# Nanobody variants against a SnoaL-like polyketide cyclase

Target, a SnoaL-like polyketide cyclase from Actinomycetes: MIKDVVKRFYDEVLNVGDLDVADEIVGPEFAPRGGSVRGPEALKQTARYLRNAIPDLRFDIEDLIAEGDRVAIRWTLRGTHEGDFFGFPATGRPLEVRACVVFRLEDGKVAEIWPVIDSSSLPRAA

Starting nanobody, numbered sequentially along the chain: QWQLVESGGGLVQAGGSLRLSCTASGFIFSELYLGWYRQTAGNEREWVALILSSGDAFYADSVKGRFTISRDNAKNTVYLQMNSLKPEDTAVYYCTAVNIAFGLPGRVYWGQGTPVTVSS

This is the structural model for those sequences.
């Protein structure tokens, strides 16, 4: 059940761009780390930013593990680097950015996340 | 409400050094990725450097070995130490802060800029 919420977060909102799904799956008090935007609008803002930077973006789910009210996901973000991304200017080259993210769900909606980006997979790293 | 305030720009002779500072308020500073861009008249902004929340730093090829980005989380300040300056480094330098959401960038915030002129 809670794995499906996290799958929809990536597959429907980010991969497909169905922003209305964010209203169904993101809790109203959710506040991403370092940000001031709360709730579903936080995910919508990220989705819009990513599509501008990587118009052909695709998140591939590598692992998805749930226990209790937590879901851990390991993903690879692929696409063409055509706009500003993580503060890196467009390179026109393929991206292959990797991360692990832990989600906490509350009442069937995303309440908190703890992301860890593989910094060696960012553009121009190394 | 947030602020990014640059300082330290000015006129310097080629071969000289300057240190730019950018103080951030209205953020959880330790969570931000911080960077610098520069812009010459009539051109698009050019990326210069980025420092992650981890402290990992990245540089444009044109400045590698001459510029160093660093951060002081206690002072909510990011620095750009510019050594061995060249006339082509003349630009307005902009501080940037990148808000990270879901392990991904959600928004980029921009300062107003500080001019740097390198005379030959």
């Amino acid at each position: 059940m809670i794995k499906d919420v996290v799958k929809r977060f990536y597959d429907e909102v980010l991969n497909v761009g169905d922003l209305d799904v964010a209203d169904e799956i993101v809790g109203p008090e959710f506040a991403p780390r370092g940000g001031s935007v709360r709730g579903p609008e936080a995910l919508k803002q990220t989705a819009r930013y990513l599509r501008n930077a990587i118009p052909d973006l695709r998140f591939d789910i590598e692992d998805l593990i749930a226990e209790g009210d937590r879901v851990a996901i390991r993903w690879t973000l692929r696409g063409t680097h055509e706009g500003d991304f993580f503060g890196f200017p467009a390179t026109g080259r393929p991206l292959e950015v990797r991360a692990c993210v832990v989600f906490r769900l509350e009442d069937g909606k995303v309440a908190e996340i703890w992301p860890v980006i593989d910094s060696s997979s960012l553009p121009r790293a190394a | 409400q947030w602020q990014l305030v640059e300082s330290g720009g000015g006129l310097v002779q080629a071969g000289g050094s300057l240190r730019l500072s950018c103080t951030a308020s209205g953020f959880i500073f330790s969570e931000l990725y911080l960077g610098w861009y520069r812009q010459t008249a009539g051109n698009e902004r050019e990326w210069v450097a980025l420092i992650l929340s981890s402290g990992d730093a990245f540089y444009a090829d044109s400045v590698k070995g001459r510029f160093t980005i660093s951060r002081d989380n206690a002072k909510n300040t990011v620095y750009l130490q510019m050594n061995s300056l060249k006339p082509e480094d003349t630009a307005v330098y902009y501080c940037t802060a990148v808000n990270i959401a879901f392990g991904l960038p959600g928004r980029v915030y921009w300062g107003q800029g500080t001019p740097v002129t390198v005379s030959s």

Every binding outcome, like every structure, came from computation rather than measurement.

## The CDR loops

In trial 1, E31M/L32H appeared to strongly disfavor predicted binding. Binder E31, in CDR1, had formed a salt bridge with target R33, which methionine cannot replace, while binder L32 had no consistent partner. The variant could not be placed reliably, and the start remained the incumbent.

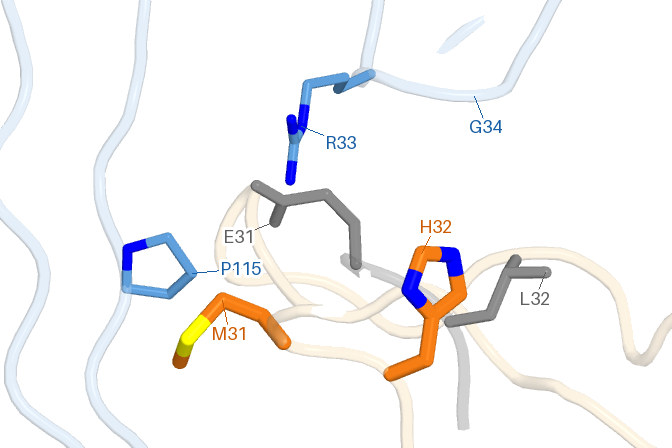
E31M/L32H near target R33, G34 and P115, with old side chains gray, new ones orange and target residues blue. These views use one predicted model apiece and draw its polar contacts as dashes; the description keeps to bonds found in a majority of the models.

Trial 2 flagged I100Q/F102W/G103Y for a possible loss of predicted affinity. In CDR3, I100 had rested against target F86, and F102 had nestled among target F9, F30, A42, L43, T46 and I113. Two bulkier residues may have overfilled the site, although the new binding mode was uncertain.

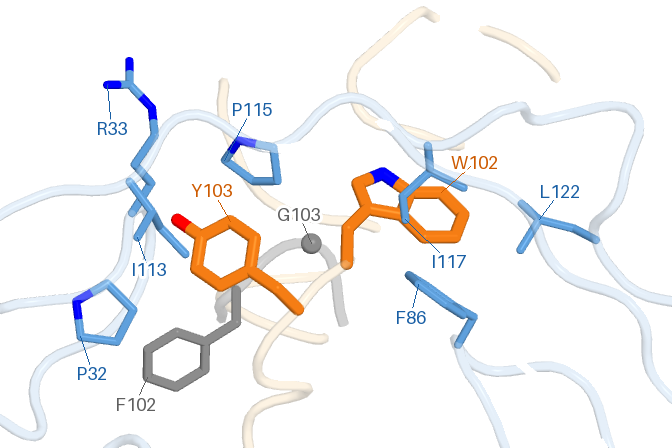
F102W/G103Y laid onto the incumbent's pose, near target P32, F86, I113 and P115.

With Y33D/L104K, in trial 3, the target was expected to be held far more weakly. Binder Y33 had contacted target F86, and binder L104 had lain among target T46, L50, F59 and W75. No dependable complex emerged, plausibly because burying charges against mostly nonpolar surfaces is costly.

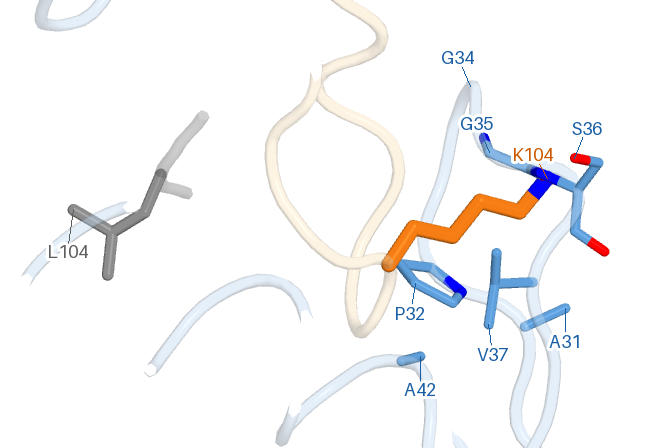
L104K laid onto the incumbent's pose, near target P32, S36, V37 and A42.

In trial 4, F58S/P105V pushed modelled binding sharply downward. Binder F58 had met target F88, and binder P105 had sat against target Y49, F85 and F86. Losing an aromatic contact or proline's backbone constraint could have been responsible, but the variant's placement was unresolved.

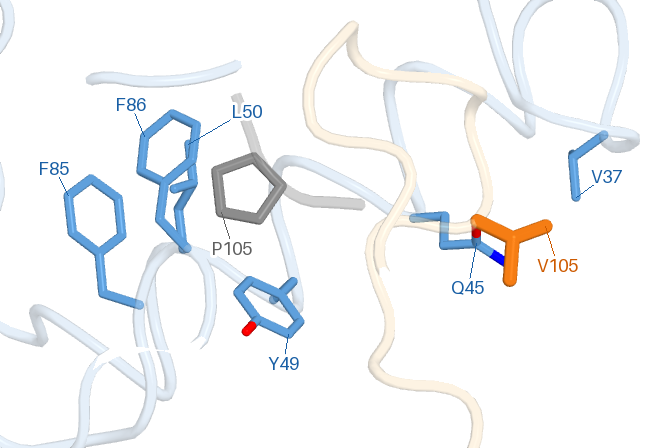
P105V laid onto the incumbent's pose, near target Y49, F85 and F86.

## CDR3 beside target Q45

Taken on its own in trial 5, A101N appeared to strongly favor predicted binding. Alanine had touched only target P32. Asparagine kept that contact and hydrogen-bonded to target Q45, T46 and the backbone of A42, so its amide may have helped seat the loop against this helix. Binder W47, V98 and N99 also gained contacts with target A125, F86 and Q45, respectively. The variant became the incumbent.

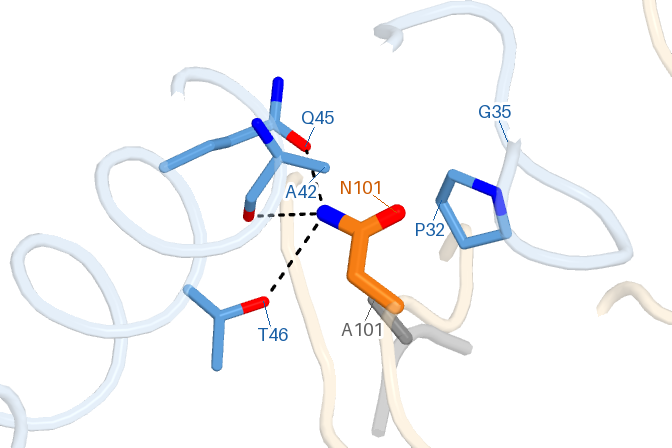
A101N beside target P32, A42, Q45 and T46.

Trial 6 flagged F58H/N99E/G106A for a possible gain in predicted affinity. Binder H58 kept a ring against target F88, and binder A106, like glycine, only grazed the helix. Binder position 99 exchanged its hydrogen bond to target Q45 for bonds to the side chain and backbone of target S36. These may have outweighed the bonds lost from binder Y37 to target G87 and from binder N101 to target Q45, though no swap was isolated. All three were carried forward.

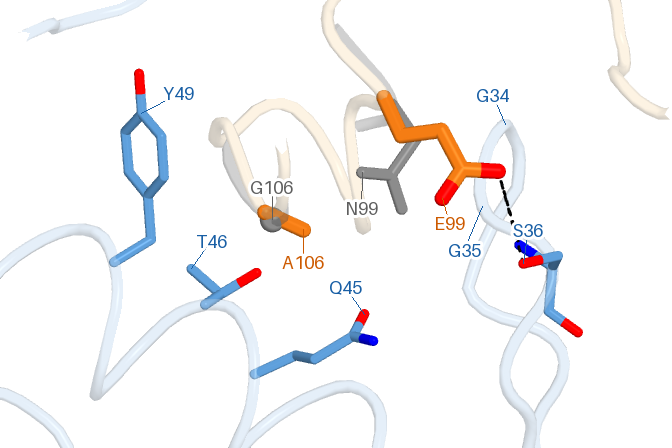
N99E/G106A beside target S36, Q45, T46 and Y49.

## The CDR3 tip and its flanks

With G103S/V108T, in trial 7, the predicted hold on the target was much weaker. Binder S103 pressed against target P115, which glycine had only brushed, while T108 loosened the contact valine had made with target Y49. Crowding at the tip or reduced nonpolar packing could have explained the drop.

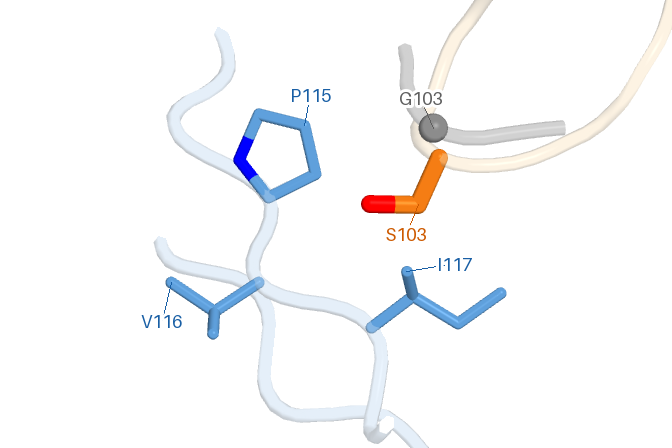
G103S beside target P115, V116 and I117.

In trial 8, I28E/F102Y/A106G drove computed binding steeply downward. Binder I28 had touched target G34, A106 had contributed little contact, and F102 had filled the pocket around target F9 and F30. A hydroxyl may have suited that nonpolar pocket poorly, but there was no trustworthy pose to confirm it.

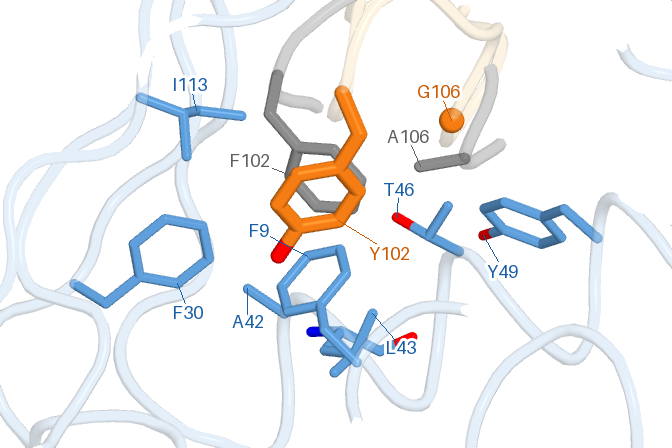
F102Y/A106G near target F9, F30, L43 and Y49.

In trial 9, Y33F/F102L appeared to heavily disfavor predicted binding. Both side chains kept their packing partners, but the backbone bond from binder position 102 to target P32 disappeared, as did the bond from binder N101 to target A42. Leucine may have filled the pocket less fully than a phenyl ring.

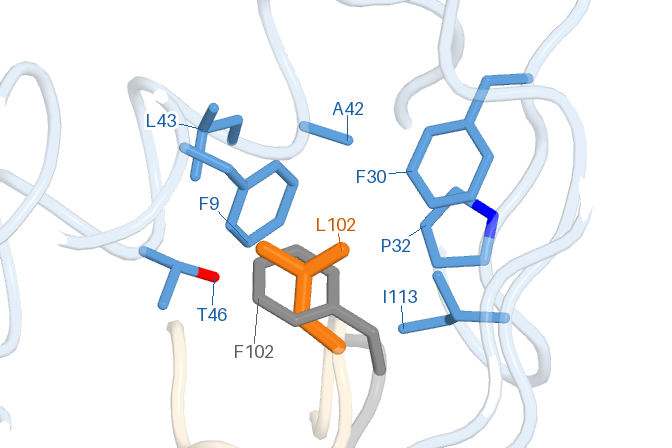
F102L among target F9, F30, L43, T46 and I113.

Trial 10 flagged Y33K/P105L for a possible large loss of predicted affinity. Both original binder residues had leaned on target F86, and the variant found no convincing position. A charged lysine and a flexible leucine were probably poor substitutes for rings beside this aromatic patch.

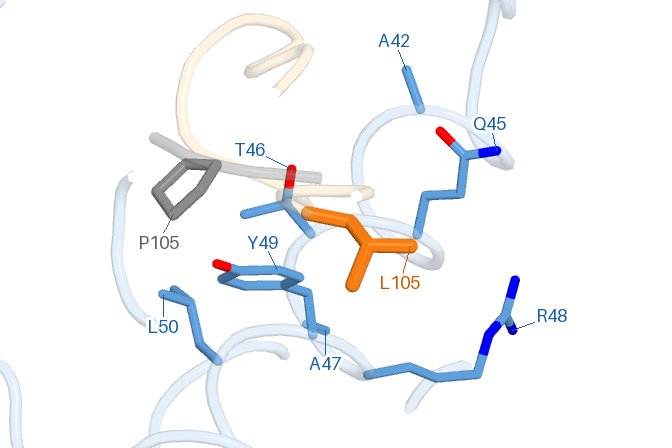
P105L laid onto the incumbent's pose, near target T46, Y49 and L50.

With Y33F/V108K, in trial 11, the target was expected to be held more tightly. Binder F33 preserved the contact with target F86, while position 108 traded packing against target Y49 for a salt bridge with target D84. Charge pairing was a plausible cause, though V108K was not tested alone. Both swaps entered the incumbent, and the tolerance of Y33F here pointed to F102L as the likelier liability in trial 9.

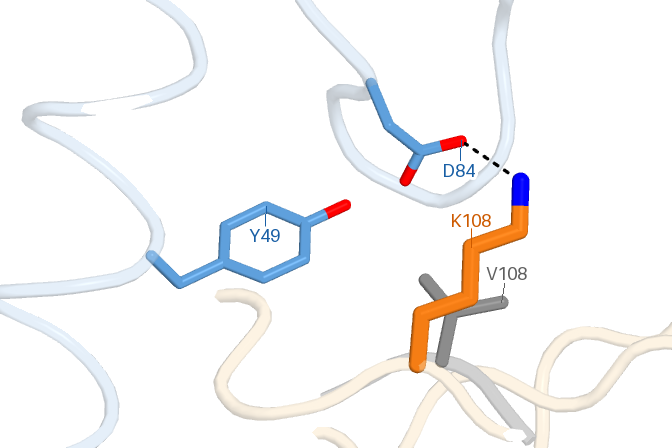
V108K beside target Y49 and D84.

## CDR3 along the target helix

In trial 12, N101P/A106S moved predicted binding essentially nowhere. Binder P101 retained target P32 but lacked the bond to target A42, while binder S106 reached target T46 as well as Q45. The backbone bond between binder F102 and target P32 also vanished. Proline's rigidity or serine's added contact may have compensated, and the incumbent was kept.

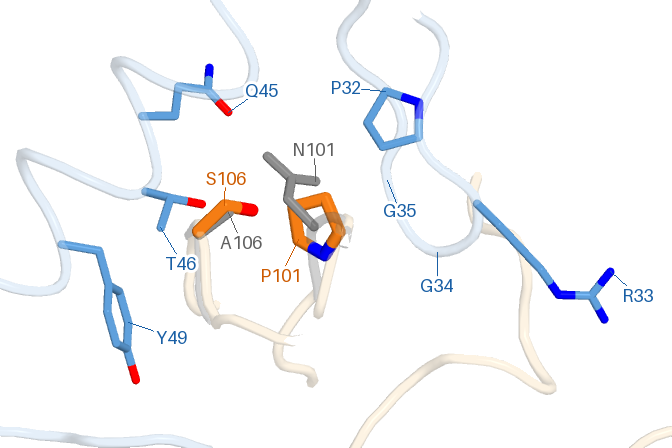
N101P/A106S beside target P32, Q45 and T46.

Taken together in trial 13, N101V/A106V/R107N appeared to strongly disfavor modelled binding. Binder V101 met target F30 instead of P32 and A42, V106 contacted target Q45 and T46, and N107 stayed peripheral. Binder F102 lost its packing against target T46, and P105 its hydrogen bond to that residue, suggesting that the branched valines unsettled the loop.

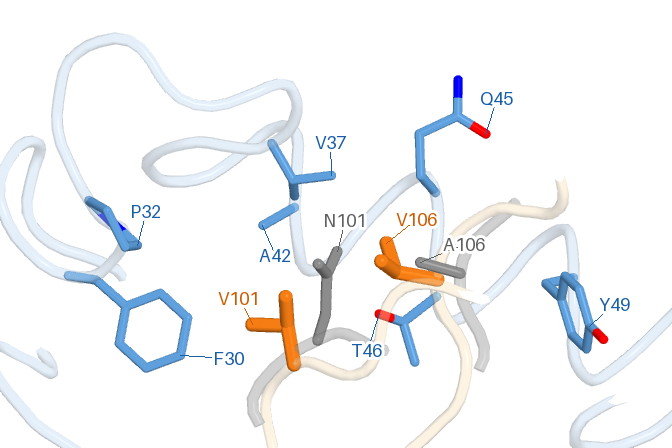
N101V/A106V near target F30, P32, Q45 and T46.

Trial 14 flagged Y59L/G103R/A106F for a possible steep fall in predicted affinity. Binder Y59 had only skimmed target A125, G103 had lain near target F86, P115 and I117, and A106 had abutted target Q45. Arginine and phenylalanine probably needed more room than was available, although no reliable complex was obtained.

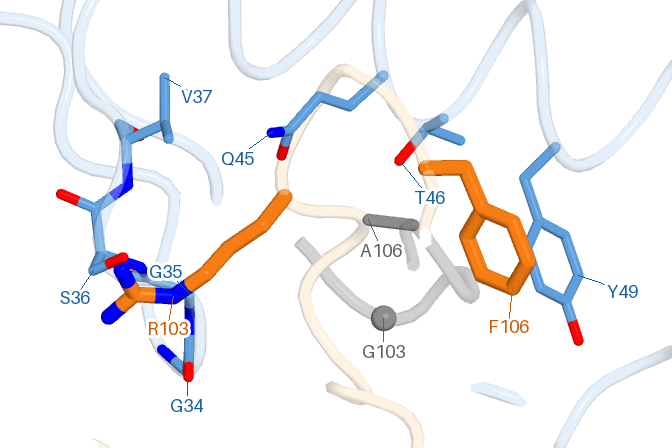
G103R/A106F laid onto the incumbent's pose, near target S36, Q45 and Y49.

With R107G alone, in trial 15, the target was predicted to be held more weakly. Binder R107 had made only glancing contact with target Q45 and Y49, and glycine still grazed Y49, so direct contacts did not explain the loss. Added loop flexibility was one possibility.

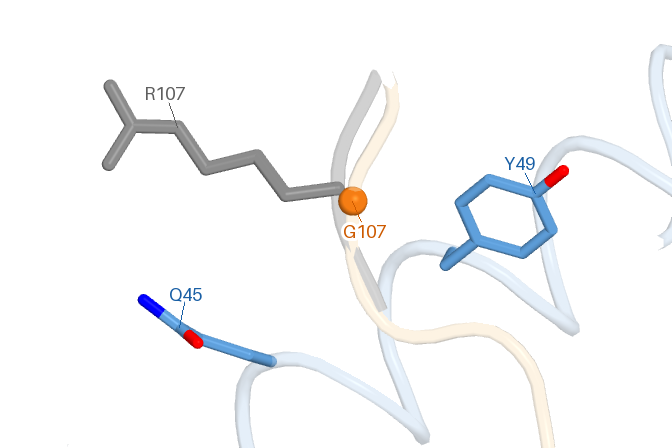
R107G beside target Q45 and Y49.

In trial 16, A106N pushed computed binding downward. Asparagine kept alanine's contact with target Q45 and added a hydrogen bond to it, but backbone bonds from binder F102 to target P32 and from binder P105 to target T46 were lost. The larger side chain may have gained its bond at the expense of the loop's overall fit.

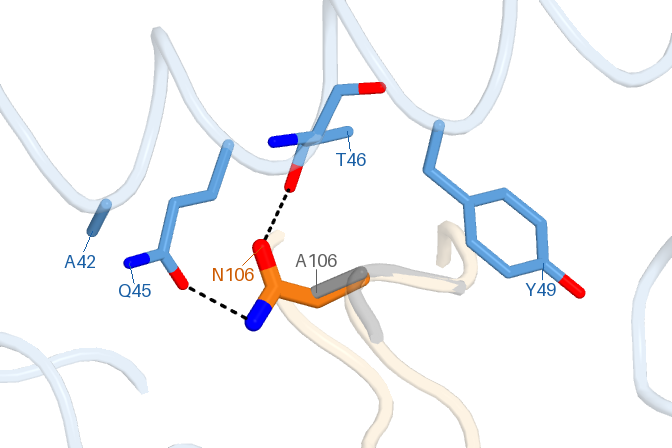
A106N beside target A42, Q45, T46 and Y49.

## The pocket around target F59 and W75

In trial 17, E99N/L104I/A106T appeared to greatly disfavor predicted binding. The pose shifted, with binder I104 keeping target F59 and W75 but exchanging T46 for L50, F86 and I117. Binder T106 met target F86 instead of Q45, N99 had no stable partner, and N101 lost its packing against target P32. Branching close to the backbone at positions 104 and 106 may have reshaped the loop.

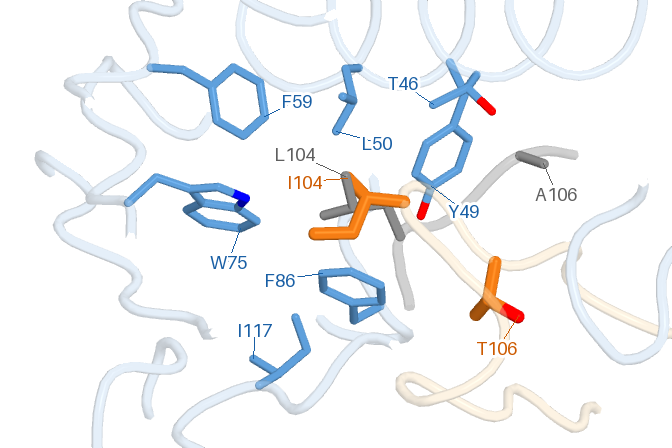
L104I/A106T among target L50, F59, W75, F86 and I117.

Trial 18 flagged I100L/G103A/L104P for a possible major loss of predicted affinity. Binder I100 had contacted target F86 and bonded to the backbone of target G35, while binder L104 had reached target T46, F59 and W75. Proline would shorten that reach and, with alanine replacing the adjacent glycine, could distort the turn. The pose was too uncertain to separate these effects.

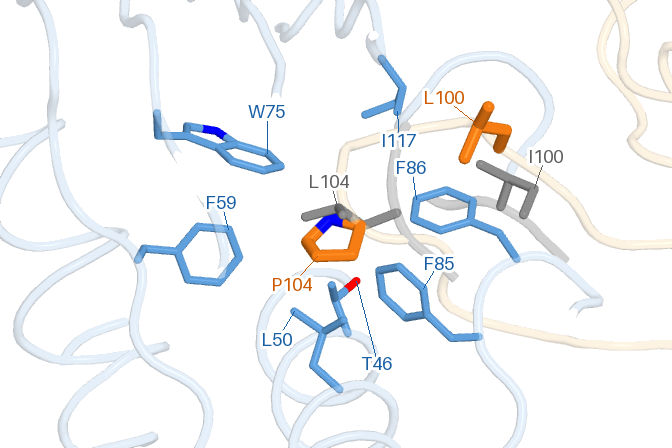
L104P/I100L near target T46, F59, W75 and F86.

## What the predictions favor

The best design came from trial 11. It carried Y33F/F58H/N99E/A101N/G106A/V108K, had a confidently modelled interface and was predicted to bind far better than the start.

Final sequence: QWQLVESGGGLVQAGGSLRLSCTASGFIFSELFLGWYRQTAGNEREWVALILSSGDAHYADSVKGRFTISRDNAKNTVYLQMNSLKPEDTAVYYCTAVEINFGLPARKYWGQGTPVTVSS

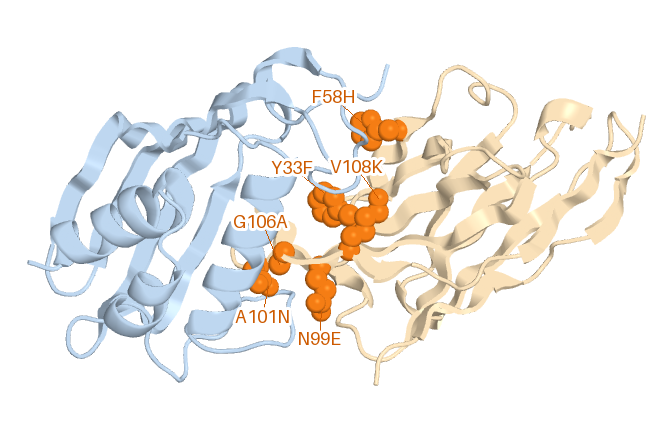
The final complex, with the target pale blue, the binder pale orange and side chains that differ from the start as orange spheres.

The predictions favored a nonpolar CDR3 tip, with F102 in the pocket around target F9 and F30, glycine at 103, L104 against target F59 and W75, and P105 against target Y49, F85 and F86. Rings at binder positions 33 and 58 covered target F86 and F88. Asparagine at binder position 101 gave the only gain traced to a single swap, although proline was tolerated alongside A106S. The preferred binder also had a small residue at 106, arginine retained at 107, and lysine at 108 facing target D84.

Variants that added charge or bulk to the tip, replaced P105, or put anything larger than serine at 106 were all predicted to bind more weakly, though most carried several swaps. Overall, the predictions favored adding polar contacts around CDR3 only where the fit of its tip was preserved.